Substitutions in a nanobody designed against an ECs1072 family phage-associated protein

The starting design was a 124-residue nanobody modelled against a largely helical site on an ECs1072 family phage-associated protein from Enterobacterales. All structures and effects on binding reported here came from computation, not experiment.

Target, possibly a single domain: MEVHKLRSLFTQHAKNIAMHRKWSSEGELIPTLKAWLRAEQLLRLDMLIMQYRDSHPSAWAPMRGTNALNQLVFSRTGWTLAQINQLSFDEKLLVLHQDLAEVNIQQEVLDLPETLMASLEYAKFEQEIYRIEWPPCSEKEWDPNLSEIAQGLRKPF

Starting nanobody: QVQLQESGGGLVQAGGSLRLSCATSTHLSNISLVAWFRQAPGKEREFVAVLRLKSGRTDYANSVKNRFTISRDNAKNTVYLQMNSLKPEDTAVYYCAAKSRNGKTLLEILKFNWGQGTQVTVSS

The two are predicted to dock like this:
């Protein structure tokens, strides 16, 4: 997939996360950075799902939404769908942690907005980042339609 | 991981000059930027200068503008801080720091990799 499409997907996740978590307060560097860090995790999930779809094309039942996520969890665990459905979204991400970490992302996809990058050149944020307490990632933060739109499986509206 | 080694610090009289060197463990093409910071005793670490290796653009703290110059030598994988017209208030431990172009995650791309520092002492 082209770099500009992945960058758009990354940015849309960051915007959605910031809105849901209210991490977009003006002038607050750390909340803004948290939204982008979590957006990277969700971009990695989308890339796994898109790779699965590309490897398993189907005209009758494209792998969509939560079903795509649950298929990845099934592929890793071999658990029943009932067991998988009892996992929270954050727990499903934990099951997939190694797969997410191993996704290769071209560095240009992860470029942040220039104003945010400039703020990070001067900030002592590194110690604060390692002390961040993360709320569990919620399914409401993840819009699975974005990757479907990017692959032409869903119209934007 | 990028490793950095500073050198060139020492004792100098006010009005003198020093050139600090920051040698990197990797080719400079693998680095997005190099910055110099300094920390005087009892004070917080402060920004001094930055060189963005792709664009060549530089920025300087107001306190060092027109006295300090950041530059590079690609063949030696080294970034320099030329410090002229030194003042006693420039006395500090100077650190170079770099951001990797080859990080696998956003956090690795954003993270500064720090050297161990070199002492600069400017006597009056």
């Amino acid at each position: 997939m082209e770099v500009h499409k992945l960058r758009s997907l990354f940015t849309q996740h960051a915007k959605n996360i910031a809105m849901h978590r209210k991490w977009s307060s003006e002038g607050e560097l750390i909340p803004t950075l948290k939204a982008w860090l979590r957006a990277e995790q969700l971009l990695r999930l989308d890339m796994l799902i898109m790779q699965y779809r590309d490897s398993h094309p189907s005209a009758w039942a494209p792998m969509r939404g939560t079903n795509a996520l649950n298929q990845l969890v099934f592929s890793r665990t071999g658990w029943t769908l009932a067991q998988i459905n009892q996992l929270s979204f954050d727990e499903k991400l934990l099951v997939l942690h190694q797969d997410l970490a191993e996704v290769n992302i071209q560095q240009e996809v992860l470029d942040l907005p220039e104003t945010l990058m400039a703020s990070l050149e001067y900030a002592k944020f590194e110690q604060e980042i390692y002390r961040i307490e993360w709320p569990p990632c919620s399914e409401k933060e993840w819009d699975p339609n974005l990757s479907e739109i990017a692959q032409g499986l869903r119209k934007p509206f | 991981q990028v490793q950095l080694q500073e050198s060139g610090g020492g004792l100098v009289q006010a009005g003198g000059s020093l050139r600090l060197s920051c040698a990197t463990s990797t080719h400079l093409s693998n680095i997005s930027l190099v910055a110099w910071f300094r920390q005087a005793p009892g004070k917080e670490r402060e920004f001094v200068a930055v060189l963005r290796l792709k664009s060549g653009r530089t920025d300087y703290a107001n306190s060092v503008k027109n006295r300090f110059t950041i530059s590079r030598d690609n063949a030696k994988n080294t970034v320099y801080l030329q410090m002229n017209s030194l003042k006693p208030e420039d006395t500090a431990v100077y650190y170079c720091a770099a951001k990797s172009r080859n990080g696998k995650t956003l956090l690795e791309i954003l993270k500064f990799n720090w050297g161990q520092g070199t002492q600069v002492t400017v006597s009056s």

Numbering is sequential along each chain, with no antibody scheme. The binder's third variable loop, CDR3, made most of the contacts. Its Leu106, Leu107, Ile109 and Leu110 lay against a mostly hydrophobic target surface that included Trp36, Leu37, Met117, Leu120 and Ile129. Nearby, binder Arg52 formed a salt bridge with target Glu121, and framework Phe47 rested against target Tyr122. Each trial altered the best design so far, called the template.

Trial 1 changed CDR3 asparagine 102 to leucine. Predicted engagement of the target stayed about the same. The asparagine had only grazed target Gln107, and the leucine found no stable partner. Elsewhere, binder Arg57 gained a salt bridge to target Glu114 while binder Arg101 and Ile109 lost contacts with target Gln107, changes that may have offset each other. The template was kept.

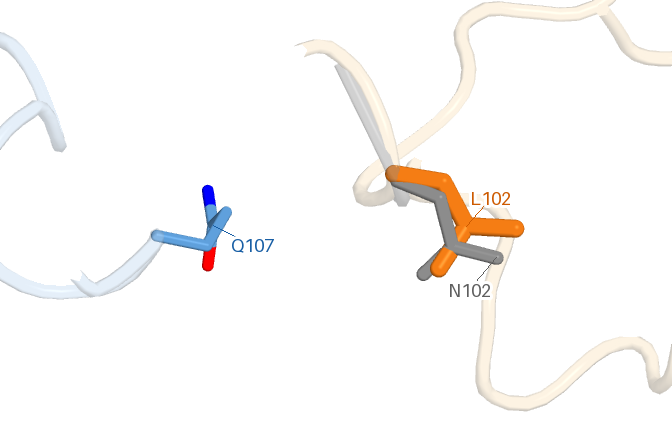
Asparagine 102 to leucine near target Gln107, with the old side chain gray, the new one orange and target residues blue. Each close-up shows one of several predicted models, with close polar atoms joined by dashes; the description keeps to bonds found in a majority of the models.

Trial 2 changed CDR3 phenylalanine 112 to lysine. Per the model, this probably enhanced recognition of the target. The ring had leaned against target Glu121. Lysine kept the backbone hydrogen bond to target Glu126, added a salt bridge to it, and hydrogen bonded to the backbone of target Leu120 and Ala123. A flexible, positively charged side chain likely suited this cluster of oxygen atoms better than an aromatic ring. Binder Lys99 also paired with target Glu121. The variant became the template.

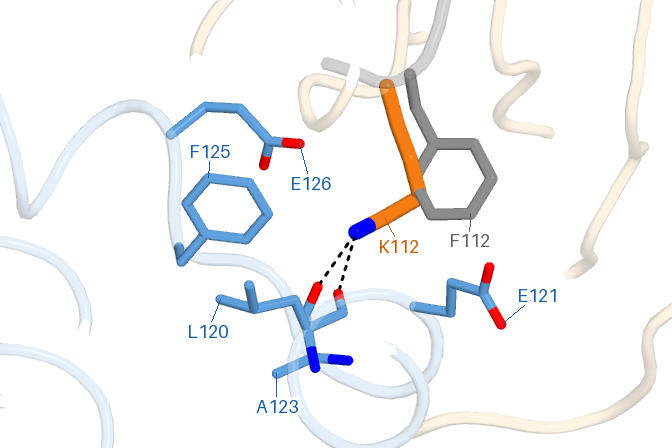
Phenylalanine 112 to lysine among target Leu120, Glu121, Ala123 and Glu126.

Trial 3 changed leucine 33 to serine in CDR1, and arginine 101 to serine and threonine 105 to valine in CDR3. Following these substitutions, the complex showed impaired binding in the model. Ser33 scarcely reached target Glu121, which the leucine had packed against, and binder Arg52 moved its salt bridge from that glutamate to target Glu114. Ser101 remained marginal, while Val105 left no hydroxyl beside target Glu40 and Arg44. No one substitution could be blamed, and none was kept.

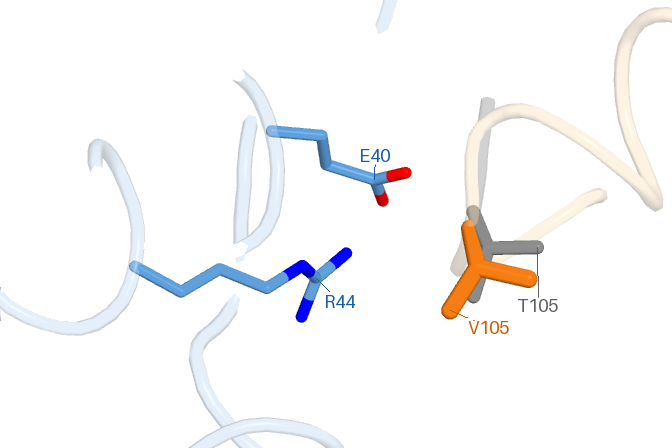
Threonine 105 to valine beside target Glu40 and Arg44.

Trial 4 changed leucine 33 to glutamate, asparagine 102 to arginine and lysine 112 to histidine. Predicted affinity stood far below that of the template. Glu33 lost contact with target Glu121, plausibly through charge repulsion, and Arg102 only brushed target Gln107. The shorter, mostly neutral His112 still hydrogen bonded to target Glu126, but lacked the salt bridge and the bonds to the backbone of target Leu120 and Ala123. Either site could have contributed, and the set was discarded.

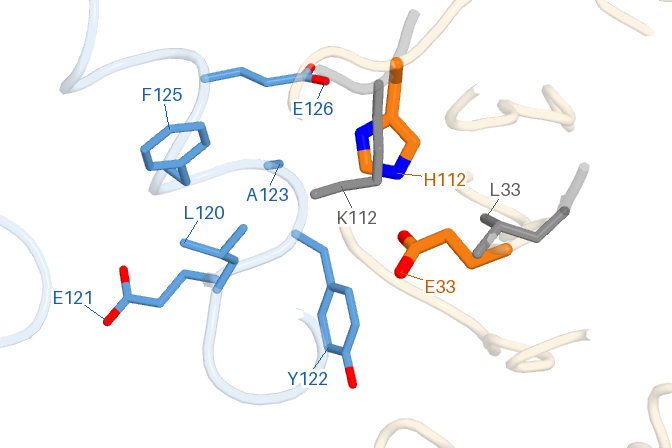
Lysine 112 to histidine and leucine 33 to glutamate near target Glu121, Ala123 and Glu126.

Trial 5 changed asparagine 102 to leucine again, now with Lys112 present. Modelled engagement of the target waned. Both side chains merely skimmed target Gln107, so the local contacts did not explain the decline. In the framework, Phe37 lost its packing against target Ala123 and Trp114 its hydrogen bond to target Glu126, suggesting a small shift in pose. Asn102 stayed.

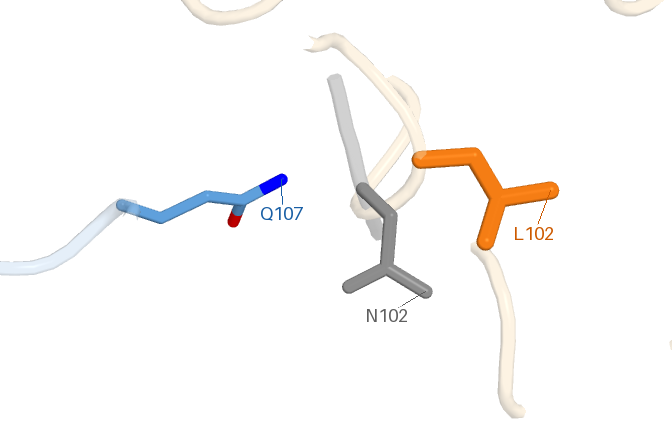
Asparagine 102 to leucine beside target Gln107.

Trial 6 changed CDR3 lysine 111 to arginine. The model indicated that this probably impaired recognition. Arginine kept the positive charge and the same faint contact with target Phe125 and Glu126. Binder Phe37 again lost target Ala123, but the contacts gave no direct reason for the result. The template was unchanged.

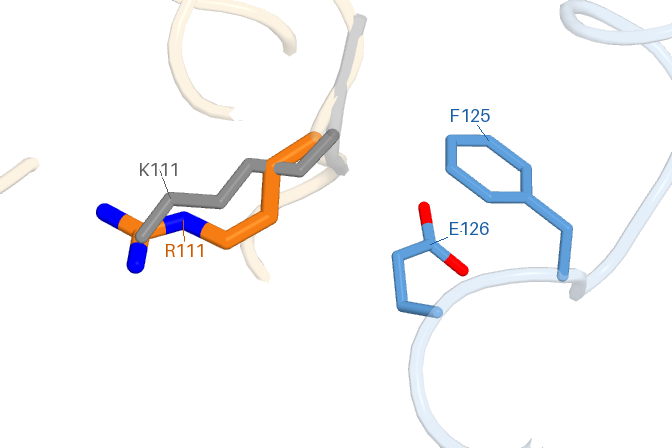
Lysine 111 to arginine near target Phe125 and Glu126.

Trial 7 changed leucine 33 to glycine. After this substitution, the complex showed weaker predicted binding. Removing the side chain removed its packing against target Glu121, and binder Phe37, Arg45 and Leu106 also lost contacts. The empty space, or glycine's extra flexibility in CDR1, may have loosened the fit. The substitution was dropped.

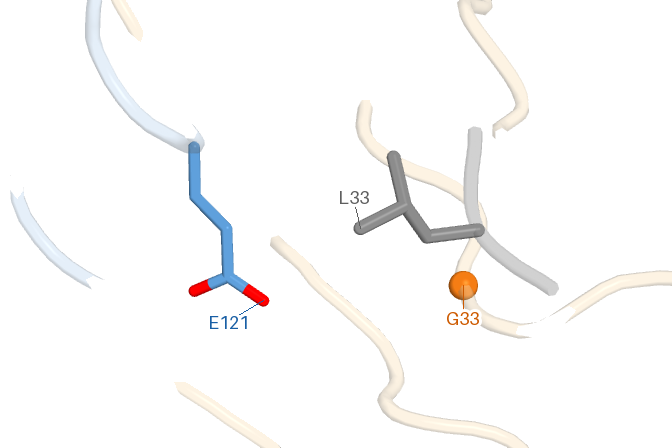
Leucine 33 to glycine beside target Glu121.

Trial 8 changed asparagine 102 to leucine, glycine 103 to asparagine and lysine 112 to histidine, all in CDR3. Computed affinity fell far below the template's. The model could not place this variant reliably, so its contacts could not be read. In the template, Gly103 made a backbone hydrogen bond to target Gln107 and may have allowed a turn that larger residues resist. That remained conjecture, since the well-connected Lys112 was replaced too. Nothing was carried forward.

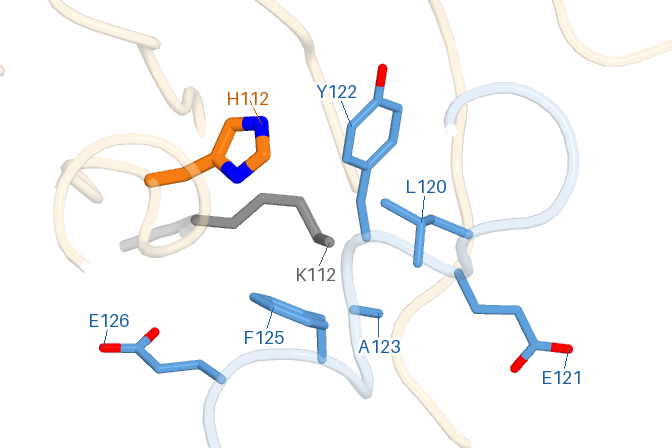
Lysine 112 to histidine near target Leu120, Ala123 and Glu126.

Trial 9 changed leucine 33 to serine and, in CDR3, isoleucine 109 to leucine and leucine 110 to isoleucine. Predicted engagement of the target intensified. Ser33 had only slight contact with target Glu121, against which binder Val50 and Lys112 now packed. Leu109 kept its predecessor's partners, target Gln107 and Leu110. Ile110 held on to target Leu120 but traded target Leu112 and Met117 for target Leu33 and Phe125. Its different branching may have fitted this hydrophobic surface better, though no substitution was tested alone. The gain came despite Lys112 losing its salt bridge to target Glu126. All three entered the template.

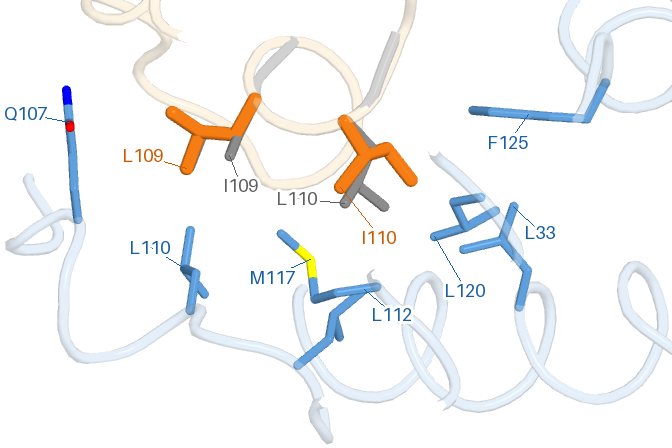
Leucine 110 to isoleucine and isoleucine 109 to leucine against target Leu33, Gln107, Leu110, Leu120 and Phe125.

Trial 10 changed lysine 111 to arginine on this new template. Per the model, recognition probably suffered. The lysine had lightly touched target Phe125, Glu126 and Tyr130, and the arginine no longer reached the tyrosine. Binder Phe37, Leu107 and Trp114 lost packing as well, so the bulkier group may have unsettled its surroundings here without gaining a bond. Lysine was retained.

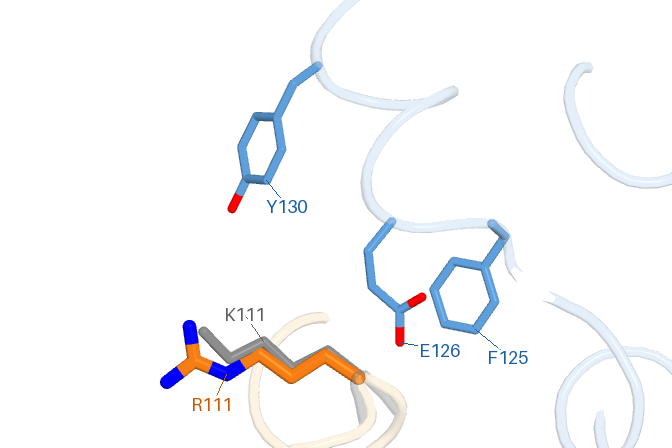
Lysine 111 to arginine near target Phe125, Glu126 and Tyr130.

Trial 11 changed CDR1 serine 32 to asparagine. Following the substitution, modelled binding was impaired. Neither residue made lasting contact with the target, so any effect was presumably indirect. Binder Phe37 came away from target Ala123 and binder Val50 from target Glu121. Ser32 stayed.

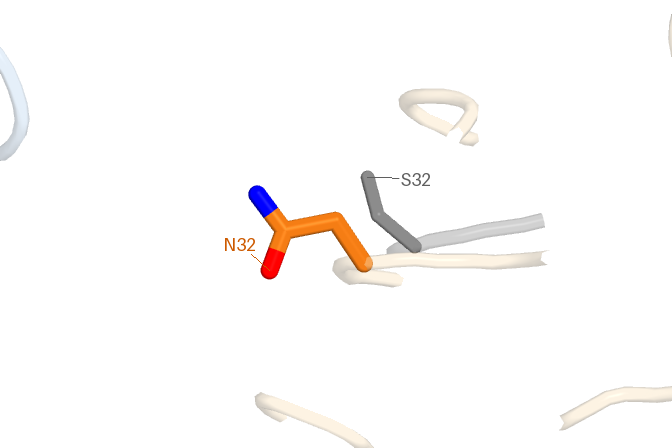
Serine 32 to asparagine, with no target residue close enough to draw.

Trial 12 changed asparagine 102 to histidine and isoleucine 110 back to leucine. Predicted affinity stood below that of the template. His102 remained at the fringe of target Gln107. Binder Leu110 regained target Leu112 and Met117 but gave up target Leu33, and Lys112 recovered its salt bridge. The result was consistent with a preference for isoleucine at 110, although the histidine could also have been responsible. Both were rejected.

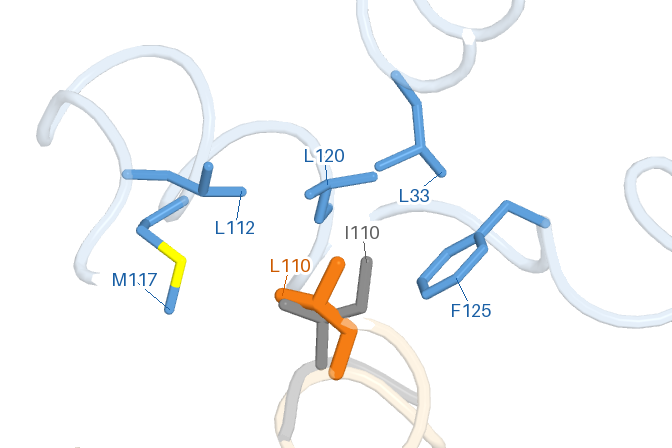
Isoleucine 110 to leucine among target Leu33, Leu112, Met117, Leu120 and Phe125.

Trial 13 changed asparagine 30 to serine in CDR1, and lysine 99 to leucine and asparagine 102 to leucine in CDR3. Engagement of the target persisted essentially unchanged in the model. Position 30 stayed out of contact and position 102 stayed marginal. Leu99 gave up the salt bridge to target Glu121, only brushing it and target Met117. Binder Ser33 and Arg52 now packed against that glutamate, and framework Glu44 paired with target Lys124, perhaps compensating. The template was kept.

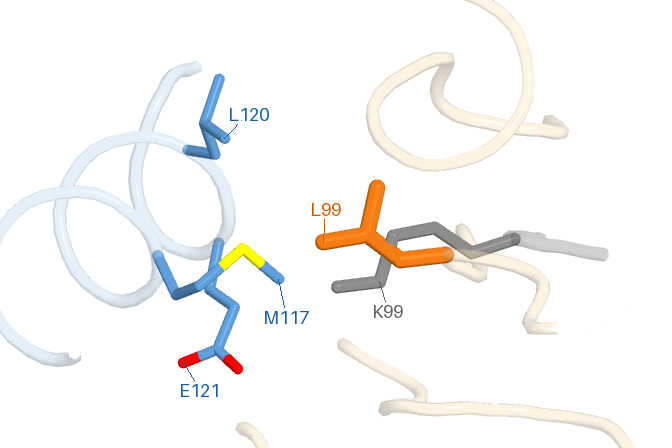
Lysine 99 to leucine near target Met117, Leu120 and Glu121.

Trial 14 changed lysine 99 to leucine and lysine 111 to arginine. The model suggested that this pair probably enhanced recognition. Leu99 exchanged the salt bridge for light contact with target Met117, Leu120 and Glu121, while Arg111 now hydrogen bonded to target Tyr130. Framework Phe37 and Glu44 engaged target Lys124, by packing and a salt bridge respectively. Arginine alone had lowered predicted binding on this template, and Leu99 had given no net gain with other partners, so the benefit appeared to depend on the combination. Both joined the template.

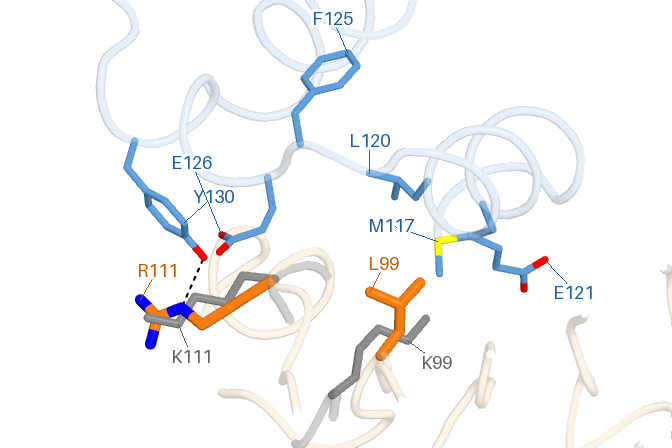
Lysine 99 to leucine and lysine 111 to arginine near target Met117, Glu121, Glu126 and Tyr130.

Trial 15 changed CDR3 threonine 105 to serine and lysine 112 to tyrosine. Following these substitutions, the complex showed poorer predicted binding. Ser105 kept the threonine's glancing contacts with target Glu40, Arg44 and Leu110. Tyr112 packed against target Glu121 and Ala123 and retained the hydrogen bond to the Glu121 backbone, but lost those to the Leu120 and Ala123 backbone. A rigid ring probably could not match the lysine's amino group here, though its effect was not isolated. Neither was kept.

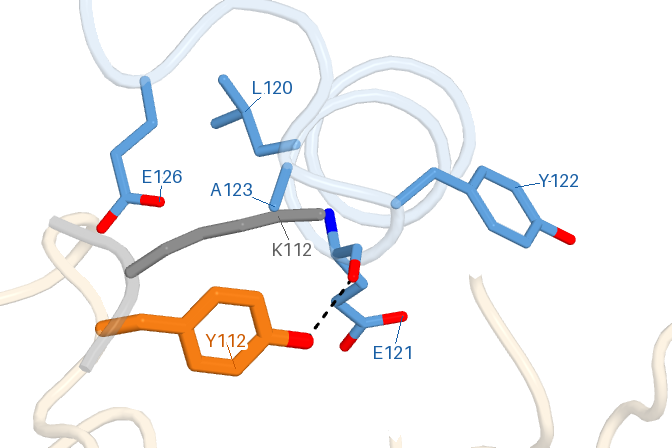
Lysine 112 to tyrosine among target Leu120, Glu121, Ala123 and Glu126.

Trial 16 changed leucine 99 to isoleucine, leucine 109 to aspartate and arginine 111 to glutamate. Expected affinity stood far below that of the template. No trustworthy pose emerged. Judging from the template, Asp109 would put a charge where leucine had met target Gln107 and Leu110, and Glu111 would replace the hydrogen bond donor to target Tyr130 with an acid close to target Glu126. Both seemed unfavorable, but could not be separated from the milder change at 99. The set was discarded.

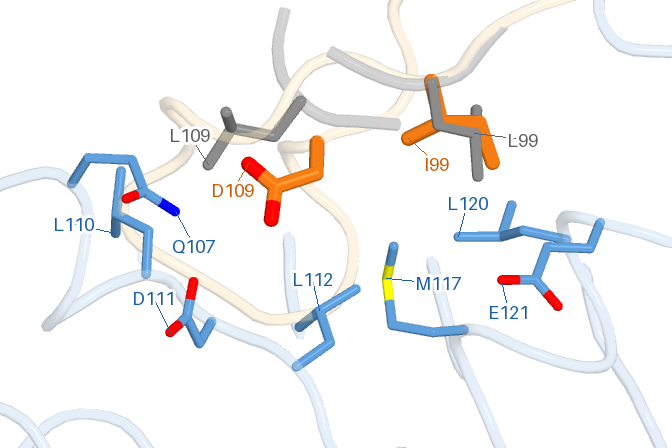
Leucine 99 to isoleucine and leucine 109 to aspartate, laid onto the template's pose, near target Gln107, Leu110, Met117 and Glu121.

Trial 17 changed CDR2 arginine 57 to asparagine and lysine 112 to isoleucine. Predicted engagement of the target waned. Asn57 lost the arginine's slight contact with target Glu114. Ile112 packed against target Ala123 and Glu126, but its side chain could not donate hydrogen bonds to the target backbone. That seemed the likelier cost, though the substitutions were tested only together. The framework salt bridge to target Lys124 also disappeared, and the template stood.

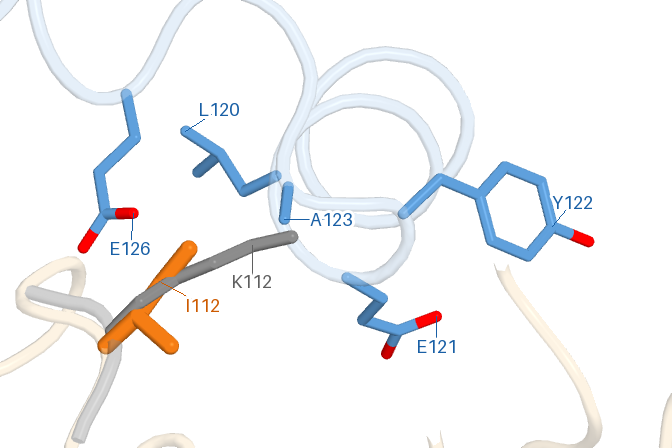
Lysine 112 to isoleucine among target Leu120, Glu121, Ala123 and Glu126.

The best design came from trial 14 and carried Ser33, Leu99, Leu109, Ile110, Arg111 and Lys112. Its interface was modelled with confidence, and its predicted binding was far better than that of the starting design.

Final nanobody: QVQLQESGGGLVQAGGSLRLSCATSTHLSNISSVAWFRQAPGKEREFVAVLRLKSGRTDYANSVKNRFTISRDNAKNTVYLQMNSLKPEDTAVYYCAALSRNGKTLLELIRKNWGQGTQVTVSS

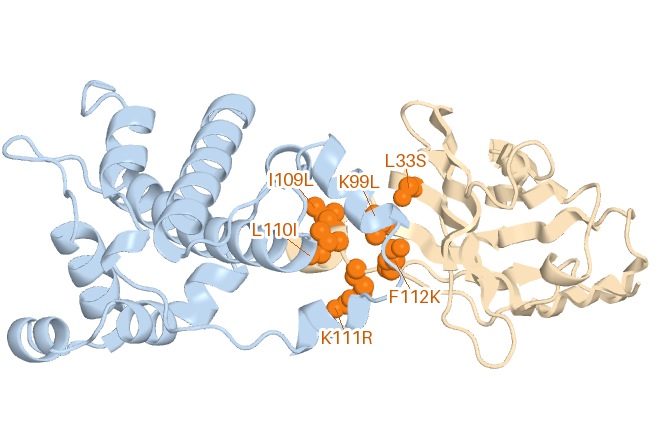
The whole final complex, with the target pale blue, the binder pale orange and side chains that differ from the start as orange spheres.

For this target, the predictions favor a hydrophobic CDR3 face with polar contacts along its edge. Binder Leu106, Leu107, Leu109 and Ile110 cover target Leu33, Trp36, Leu37, Leu110, Leu112, Leu120 and Tyr130, while backbone hydrogen bonds hold the loop to target Glu40, Arg44 and Gln107. At binder position 112 the predictions favor lysine, apparently because it can hydrogen bond to the backbone of target Leu120, Glu121 and Ala123; its salt bridge was dispensable. Arginine at 111, bonded to target Tyr130, was favored only alongside leucine at 99. Binder Ser33, Val50 and Arg52 surround target Glu121, and binder Phe37, Glu44, Phe47, Asp59 and Trp114 hold the stretch from target Tyr122 to Lys124.

The predictions argue against glycine at binder position 33 and asparagine at 32, and offer no reason to replace Asn102. With less certainty, because these came in combinations, they also disfavor histidine, tyrosine or isoleucine at 112, replacing Gly103, and acidic side chains at 33, 109 or 111 facing this glutamate-rich site.